# A minibinder against an MI domain-containing protein

The binder covers a surface of helices and loops where charged side chains border small hydrophobic patches. The target is an MI domain-containing protein from flowering plants (Mesangiospermae), and the binder is a 93-residue helical minibinder.

Target sequence: MVSLWVTDSFERKDVDRESLAKLLVSLSKPQDSLLTQGQLIQGFESVLFSLEDTVTDAPRAAEFLGGIFAKVILADAISLKEIGRLIQHGGEEPGRLLVIGLASEVLGSTLDNIKTQKGDTVFNEIRLSFNLQLEDFQPPHPIKSRKLDAFL

Starting binder: SLKKLAKERKIAQKMLPVFKKIFKKVEAAIKSGEDTLAMQKLLEDLAYAIWAVEQGISAATVAKATERIQKRAEKGNPKLKELLKEMKAVMNQ

Folding the sequences together gives this model.
Amino acid sequence: MVSLWVTDSFERKDVDRESLAKLLVSLSKPQDSLLTQGQLIQGFESVLFSLEDTVTDAPRAAEFLGGIFAKVILADAISLKEIGRLIQHGGEEPGRLLVIGLASEVLGSTLDNIKTQKGDTVFNEIRLSFNLQLEDFQPPHPIKSRKLDAFL
Amino acid sequence: SLKKLAKERKIAQKMLPVFKKIFKKVEAAIKSGEDTLAMQKLLEDLAYAIWAVEQGISAATVAKATERIQKRAEKGNPKLKELLKEMKAVMNQ
């Protein structure tokens, strides 16, 4: 359910993706309990699993997923650390998203969105909670992604 | 079986220099003007196979990556056929 909503949103307008992110946050709040954190994580795992194929038909999917992740992080539904772990373990095969540069694209977009929306102070506080090295999300030479350069 | 896994690991290690050789030729072709989606995907598949061998990822995963490389290269550039022969020779050891 969550994965289908998120994947469908990649072909929609910015306002639709923003509305979806707000819905996911609202449904996952403890007082509502309509969407558990585990269900949200499973949905994002499924999106990341298929991401390479999805990008073939929706080239901006990684950028858009980063926007959704940023909203979820800023609402304290899932930590940046946990999102980083999901990205790192994503893809249909171990290390696939890392090597082809999609891991850095998703994480870079997530960080860009957090910084743009909340400014440097909030961004730096959230970055301190990130228990993984950004260098570990860089694709190995010779595939190059520039998304994380601004944060290294 | 452990015997089959050990054989597959040996083949994966022997494939590494072949993957690197093909990667350099695909990269050069892209730089010289063959910058197509098919060539970019082939480059990605080769980068993944190289990484997977170097990290010690399962031999089954490397075998799958090898099959993807063969399929994509067979449909593509005739110049890659000689390098695919080298891949097949290593695989048949």
């Amino acid at each position: 359910m969550v994965s289908l909503w998120v994947t469908d949103s990649f072909e929609r307008k910015d306002v639709d993706r923003e509305s979806l992110a707000k819905l996911l946050v609202s449904l996952s709040k403890p007082q509502d309990s309509l969407l558990t954190q585990g269900q949200l994580i499973q949905g994002f795992e499924s999106v990341l699993f298929s991401l390479e194929d999805t990008v073939t038909d929706a080239p901006r999917a990684a950028e858009f997923l980063g926007g959704i992740f940023a909203k979820v992080i800023l609402a304290d539904a899932i930590s940046l650390k946990e999102i980083g772990r999901l990205i790192q373990h994503g893809g249909e095969e171990p290390g696939r998203l890392l090597v082809i540069g999609l891991a850095s694209e998703v994480l870079g977009s997530t960080l860009d969105n957090i910084k743009t929306q909340k400014g440097d102070t909030v961004f730096n506080e959230i970055r301190l909670s990130f228990n993984l090295q950004l260098e570990d999300f860089q694709p190995p030479h010779p595939i190059k992604s520039r998304k994380l350069d601004a944060f290294l | 079986s452990l015997k089959k896994l050990a054989k597959e690991r040996k083949i994966a290690q022997k494939m590494l220099p072949v993957f690197k050789k093909i990667f350099k030729k695909v990269e050069a072709a892209i730089k010289s003007g063959e910058d197509t989606l098919a060539m970019q995907k082939l480059l990605e598949d080769l980068a993944y196979a190289i990484w997977a061998v170097e990290q010690g990822i399962s031999a089954a995963t490397v075998a799958k990556a090898t099959e993807r490389i063969q399929k994509r290269a067979e449909k593509g550039n005739p110049k890659l056929k000689e390098l695919l022969k080298e891949m097949k020779a290593v695989m048949n050891q």

All structures and shifts in binding are computed predictions, unconfirmed by measurement. Each mutant is built on and compared with the baseline, the best design so far. Residues belong to the binder unless marked as the target's.

## Helix 3 and its surroundings

Mutant 1 makes L43H and E44N in helix 3. Leu43 rests against target Ile143, and Glu44 against target Ile100, near target Glu52. Compared with the starting design, the pair produces tighter predicted binding and becomes the baseline. Both new side chains hydrogen-bond to target Lys144, Asn44 keeps the contact with target Ile100, and Lys41 gains a hydrogen bond to target Thr56. These bonds and reduced repulsion between acids are the likely reasons.

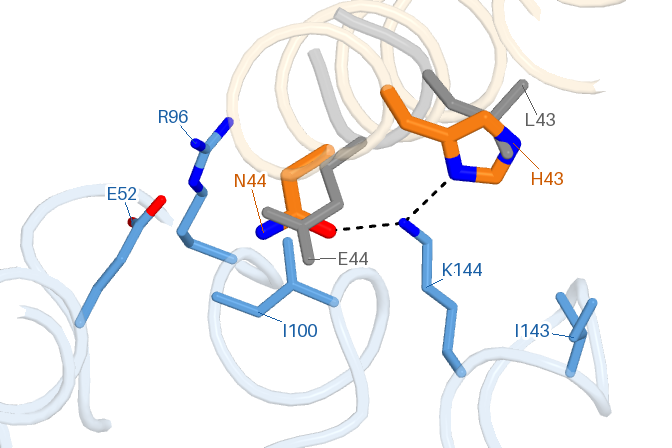
L43H and E44N near target Glu52, Ile100, Ile143 and Lys144, with old side chains gray, new ones orange and target residues blue. Here and below, any dashes link polar atoms that lie close in one sampled model; some don't hold up in repeat predictions, and the text doesn't count them.

Mutant 2 pairs K41T with T61K in helix 4. Lys41 bonds to target Thr56, while Thr61 grazes target Glu93. In the prediction, the pair appears to compromise binding. Thr41 makes no lasting contact, probably because it is too short, and Lys61 only brushes target Pro94.

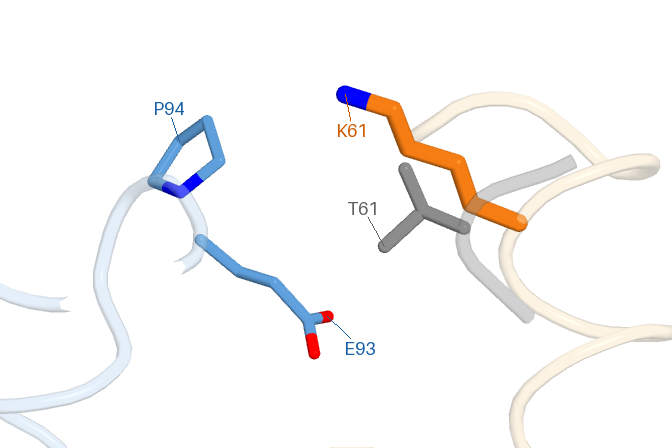
T61K beside target Glu93 and Pro94.

Mutant 3 combines N44Y, W51Q and I57F. Asn44 bonds to target Lys144, Trp51 covers target Pro94, Gly95, Val99 and Pro140, and loop residue Ile57 has no stable partner. The mutant's modelled grip is far looser than before. No reliable bound arrangement emerges, so losing tryptophan's broad nonpolar face is only a possible cause.

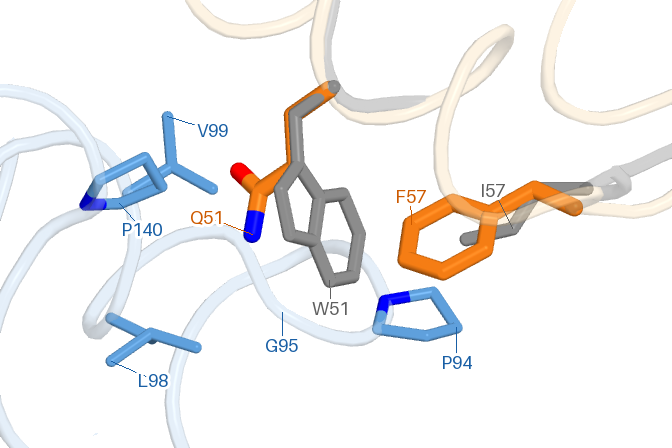
W51Q and I57F overlaid on the earlier design's pose, near target Pro94, Gly95, Val99 and Pro140.

Mutant 4 makes A28K, off the interface in helix 2, with H43L and N44E, replacing both partners of target Lys144. Swapped into the baseline, the changes impair predicted binding. Leu43 returns to target Ile143, Glu44 again approaches target Glu52, and the bonds to target Lys144 and Thr56 disappear. This supports the reading of mutant 1.

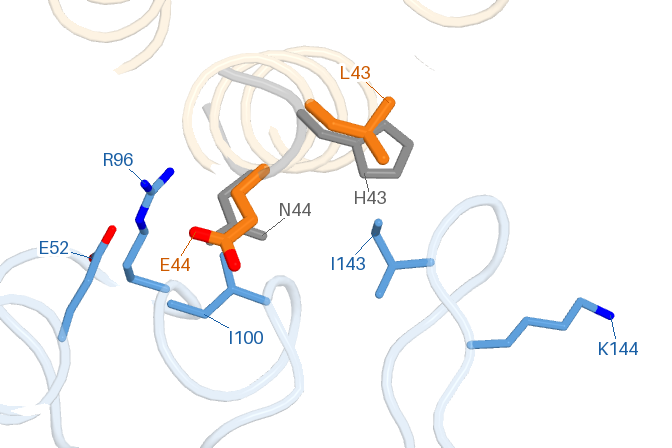
H43L and N44E among target Glu52, Ile100, Ile143 and Lys144.

Mutant 5 replaces the same two partners through H43I and N44A, and adds A47S where alanine skims target Val99, His141 and Lys144. Judged against the baseline, it confers greatly diminished predicted binding. Ile43 and Phe23 meet target Pro142, Ala44 touches target Ile100, and Ser47 makes only glancing contacts. Nonpolar packing apparently fails to replace the hydrogen bonds.

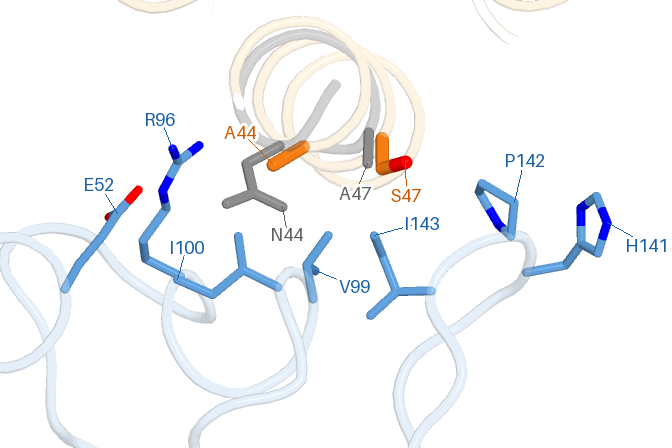
N44A and A47S near target Val99, Ile100, Pro142 and Ile143.

Mutant 6 joins V26T, off the interface in helix 2, to N44L, where asparagine meets target Ile100 and Lys144. Compared with the baseline, it produces looser computed binding. Leu44 lies against target Ile100 and Ile143, but its side chain cannot hydrogen-bond, and His43 also loses target Lys144. Positions 43 and 44 seem to work together.

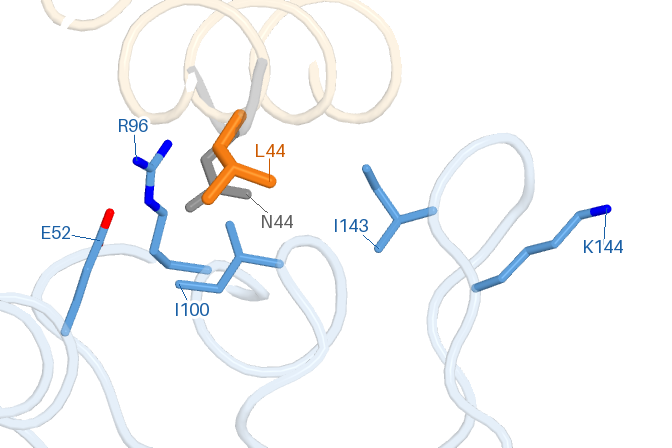
N44L with target Ile100, Ile143 and Lys144.

## Helix 4 alongside helix 3

Mutant 7 makes I57Q and T61L. Ile57 has no regular contact, and Thr61 just reaches target Glu93. In the model, the pair appears to boost binding, and it joins the baseline. Leu61 settles against target Glu93, Lys64 forms a salt bridge with that glutamate, and Gln57 brushes target Pro94. Leucine may cover the nonpolar stem of the glutamate better, though neither change is tested alone.

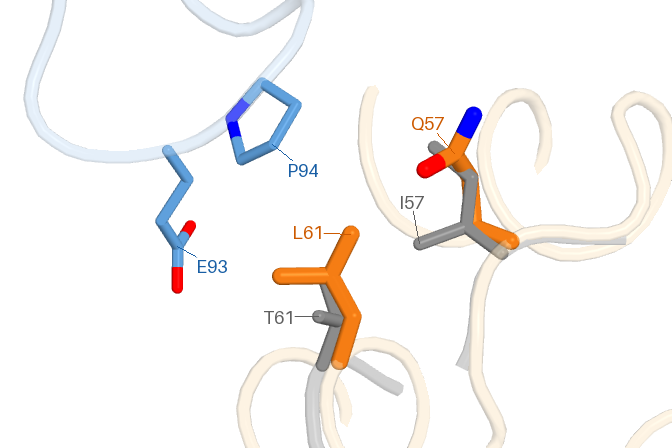
I57Q and T61L beside target Glu93 and Pro94.

Mutant 8 carries K41I and R68K. Lys41 bonds to target Thr56, and Arg68 in helix 4 forms a salt bridge with target Glu93, near target Arg96. The predicted grip is far looser than before, and the model finds no dependable placement. Isoleucine cannot supply lysine's hydrogen bond, which may contribute.

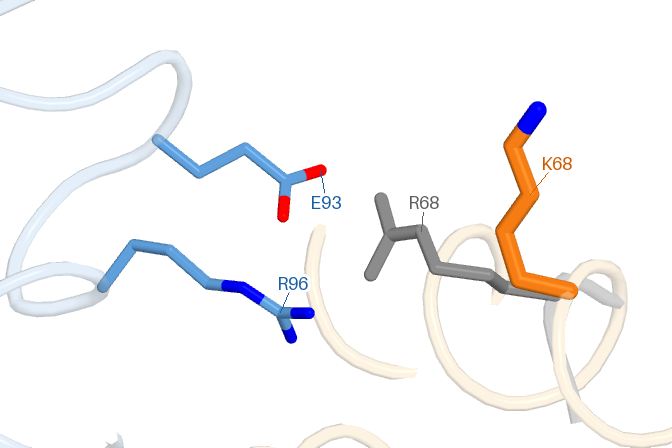
R68K overlaid on the earlier design's pose, with target Glu93 and Arg96.

Mutant 9 makes K41Y, H43Y and R68K, altering partners of target Thr56, Lys144 and Glu93, respectively. Swapped into the baseline, they severely impair predicted binding. Tyr41 keeps the hydrogen bond and Lys68 the salt bridge. Tyr43 leans on target Ile143 and Lys144 without a hydrogen bond, while Gln40 gains one to that lysine. With so much retained, the contacts do not explain the size of the loss.

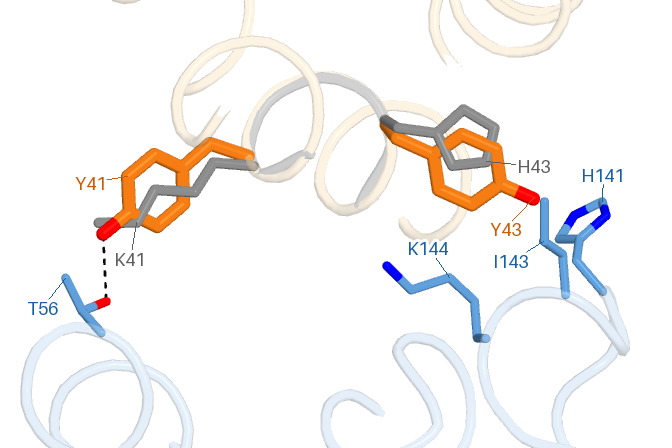
K41Y and H43Y near target Thr56, Ile143 and Lys144.

Mutant 10 combines H43Y and N44G, at the pair holding target Lys144, with L61V, where leucine covers target Glu93. Judged against the baseline, it confers much weaker modelled binding. Tyr43 bonds to the backbone of target Pro142, Gly44 makes little contact, and Val61 loses its partner. A new salt bridge from Asp35 to target Lys144 apparently cannot offset the lost bonds and packing.

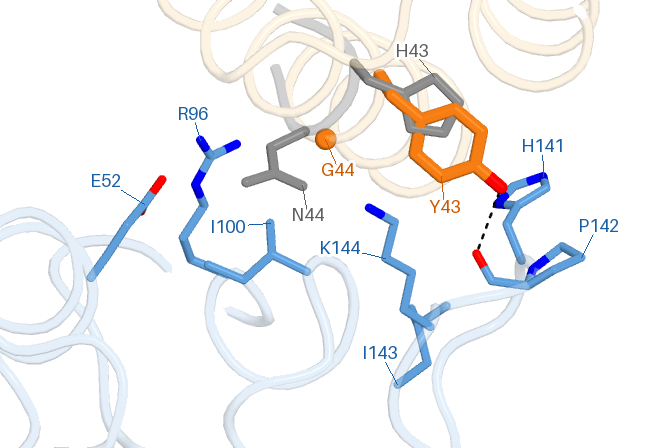
H43Y and N44G near target Ile100, Pro142 and Lys144.

## Positions around the contact face

Mutant 11 makes S32A in helix 2 and A49G in helix 3, where neither original residue engages the target. It produces roughly equivalent predicted binding and is not carried forward. The new residues also stay clear of the target, consistent with that result.

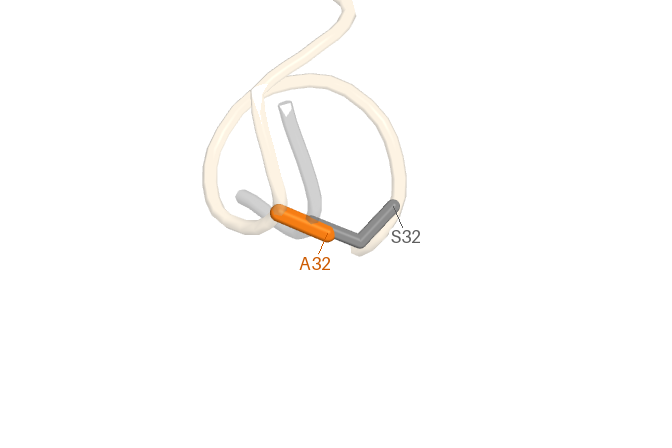
S32A, with no target residue close enough to draw.

Mutant 12 carries H43L, A47T and L61Y. His43 bonds to target Lys144, Ala47 skims target Val99 and His141, and Leu61 covers target Glu93. In the prediction, the set appears to compromise binding severely. Thr47 packs more fully against the same neighbours and Tyr61 spans target Glu93 and Pro94, but Leu43 hardly reaches target Lys144. Losing histidine's bond may outweigh the added packing.

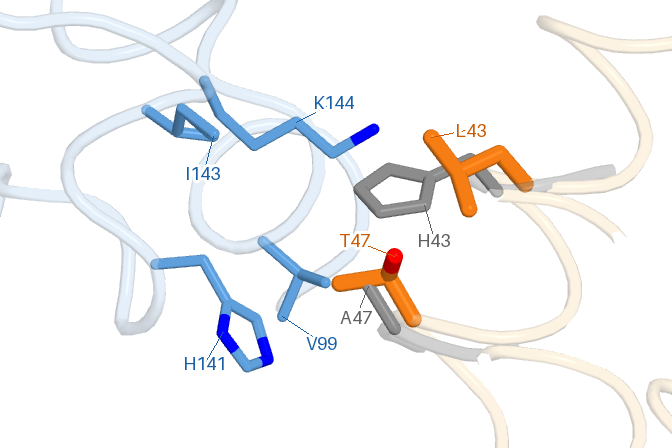
H43L and A47T beside target Val99, His141 and Lys144.

Mutant 13 makes K41Y and D45Y in helix 3. Lys41 bonds to target Thr56, and Asp45 forms a salt bridge with target Arg96 despite lying near target Glu52. The computed grip is far looser than before. There is no trustworthy complex to inspect, but removing the charge that pairs with the arginine is a plausible cause.

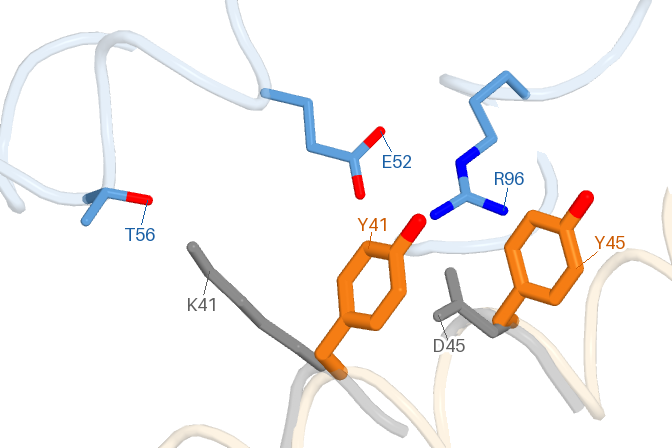
K41Y and D45Y overlaid on the earlier design's pose, with target Glu52, Thr56 and Arg96.

Mutant 14 combines E8D in a loop, S32A in helix 2 and A73L in helix 4, all at sites without stable target contact. Swapped into the baseline, the changes boost predicted binding, and all are kept. The new residues do not engage the target either, so contacts leave the gain unexplained.

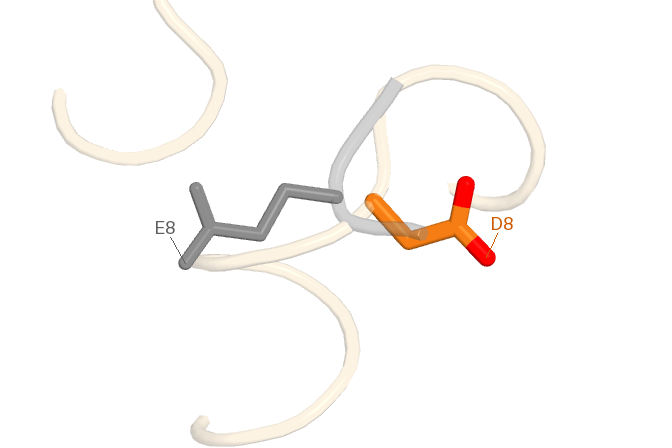
E8D, with no target residue close enough to draw.

## The polar stretch of helix 3

Mutant 15 makes Q40E and N44E. Gln40 grazes target Lys144, and Asn44 bonds to it. Judged against the baseline, the pair confers diminished predicted binding. Neither glutamate forms a salt bridge with that lysine, His43 loses it too, and Lys41 trades its bond with target Thr56 for a salt bridge with target Glu52. Repulsion between Glu44 and target Glu52 may unsettle the region.

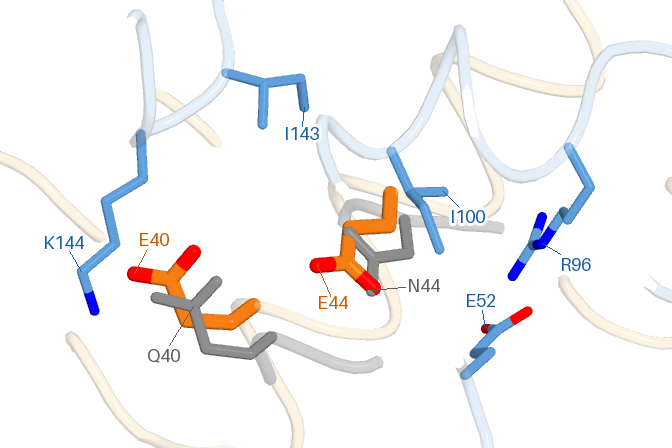
Q40E and N44E near target Glu52, Ile100 and Lys144.

Mutant 16 pairs E34K, at a loop site with no target partner, with H43Q, where histidine holds target Lys144. It produces far looser modelled binding than the baseline. Neither new residue makes a lasting contact, Asn44 loses its hydrogen bond, and Phe23 shifts from target His141 to target Pro142 and Ile143. Polarity alone seems insufficient at position 43, where histidine's ring also provides packing.

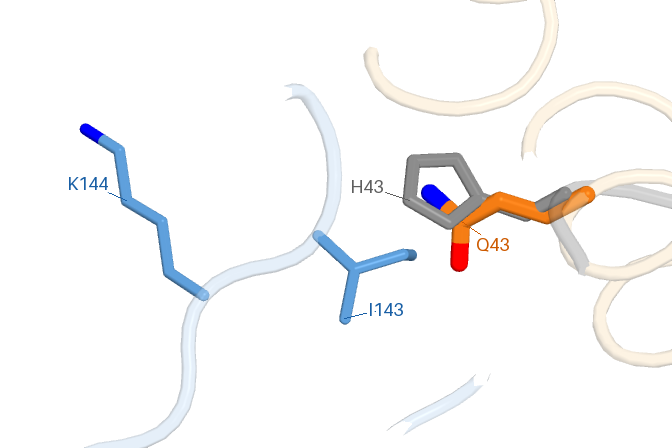
H43Q beside target Ile143 and Lys144.

Mutant 17 combines H43I, N44A and R68K, changing both partners of target Lys144 and the arginine paired with target Glu93. In the model, it appears to compromise binding heavily. Lys68 preserves the salt bridge, but Ile43 loses contact and Ala44 only skims target Arg96 and Ile100. The missing hydrogen bonds are again the likeliest cause.

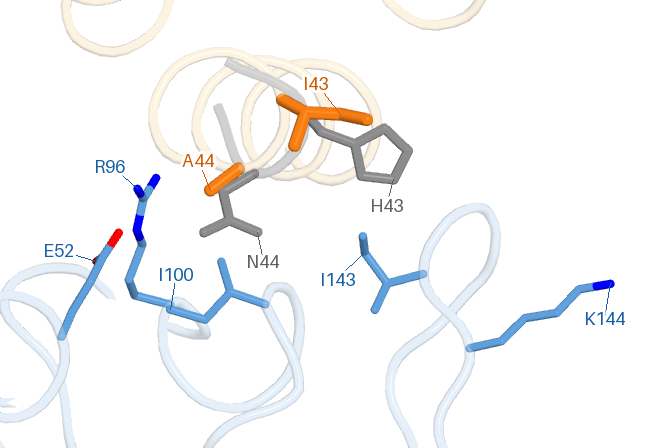
H43I and N44A near target Arg96, Ile100 and Lys144.

Mutant 18 makes K41Q and D45Y, replacing partners of target Thr56 and Arg96. Its predicted grip is far looser than before. Gln41 scarcely reaches the threonine, Tyr45 lies against the arginine without a salt bridge, and Lys64 takes over from Tyr48 against target Glu93. Packing probably substitutes poorly for the lost polar links.

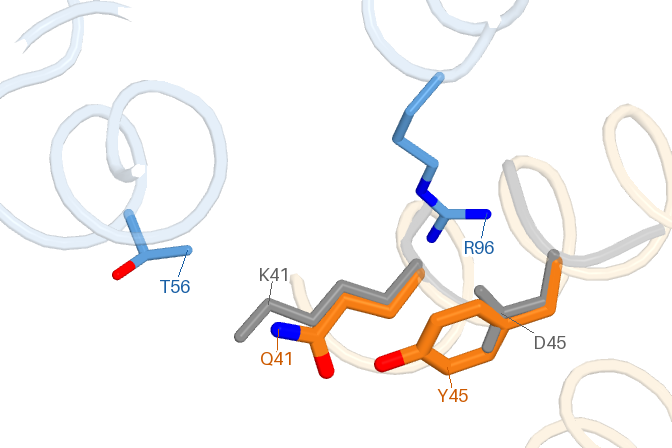
K41Q and D45Y with target Thr56 and Arg96.

## The whole interface

The best design is mutant 14, which carries E8D, S32A, L43H, E44N, I57Q, T61L and A73L. It is predicted to bind far better than the start, with a confidently modelled interface.

Final binder: SLKKLAKDRKIAQKMLPVFKKIFKKVEAAIKAGEDTLAMQKLHNDLAYAIWAVEQGQSAALVAKATERIQKRLEKGNPKLKELLKEMKAVMNQ

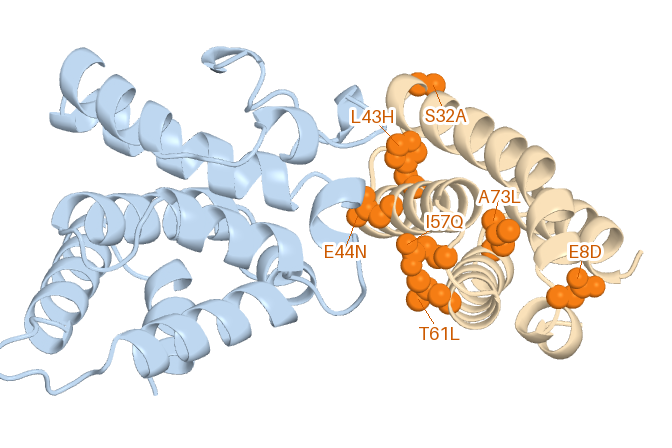
The final complex, with the target pale blue, the binder pale orange and side chains that differ from the start as orange spheres.

The predictions favor histidine at 43 and asparagine at 44, both hydrogen-bonded to target Lys144. Beside them, they favor a long donor, Lys41, reaching target Thr56, and an acid, Asp45, paired with target Arg96. In helix 4, nonpolar Leu61 and positive Arg68 share target Glu93.

Aromatic rings supply much of the packing: Phe23 on target His141, Trp51 on target Pro94, Gly95 and Val99, and Tyr48 on target Glu93, Arg96 and Val99, with a hydrogen bond to the backbone of target Pro94. Phe23 and Tyr48 are never varied, and every mutant bundles several changes, so preferences at single positions remain inferences.

The predictions argue against an acid at 44, close to target Glu52, and against giving up the polar links at 41, 43, 44 and 45 for extra packing.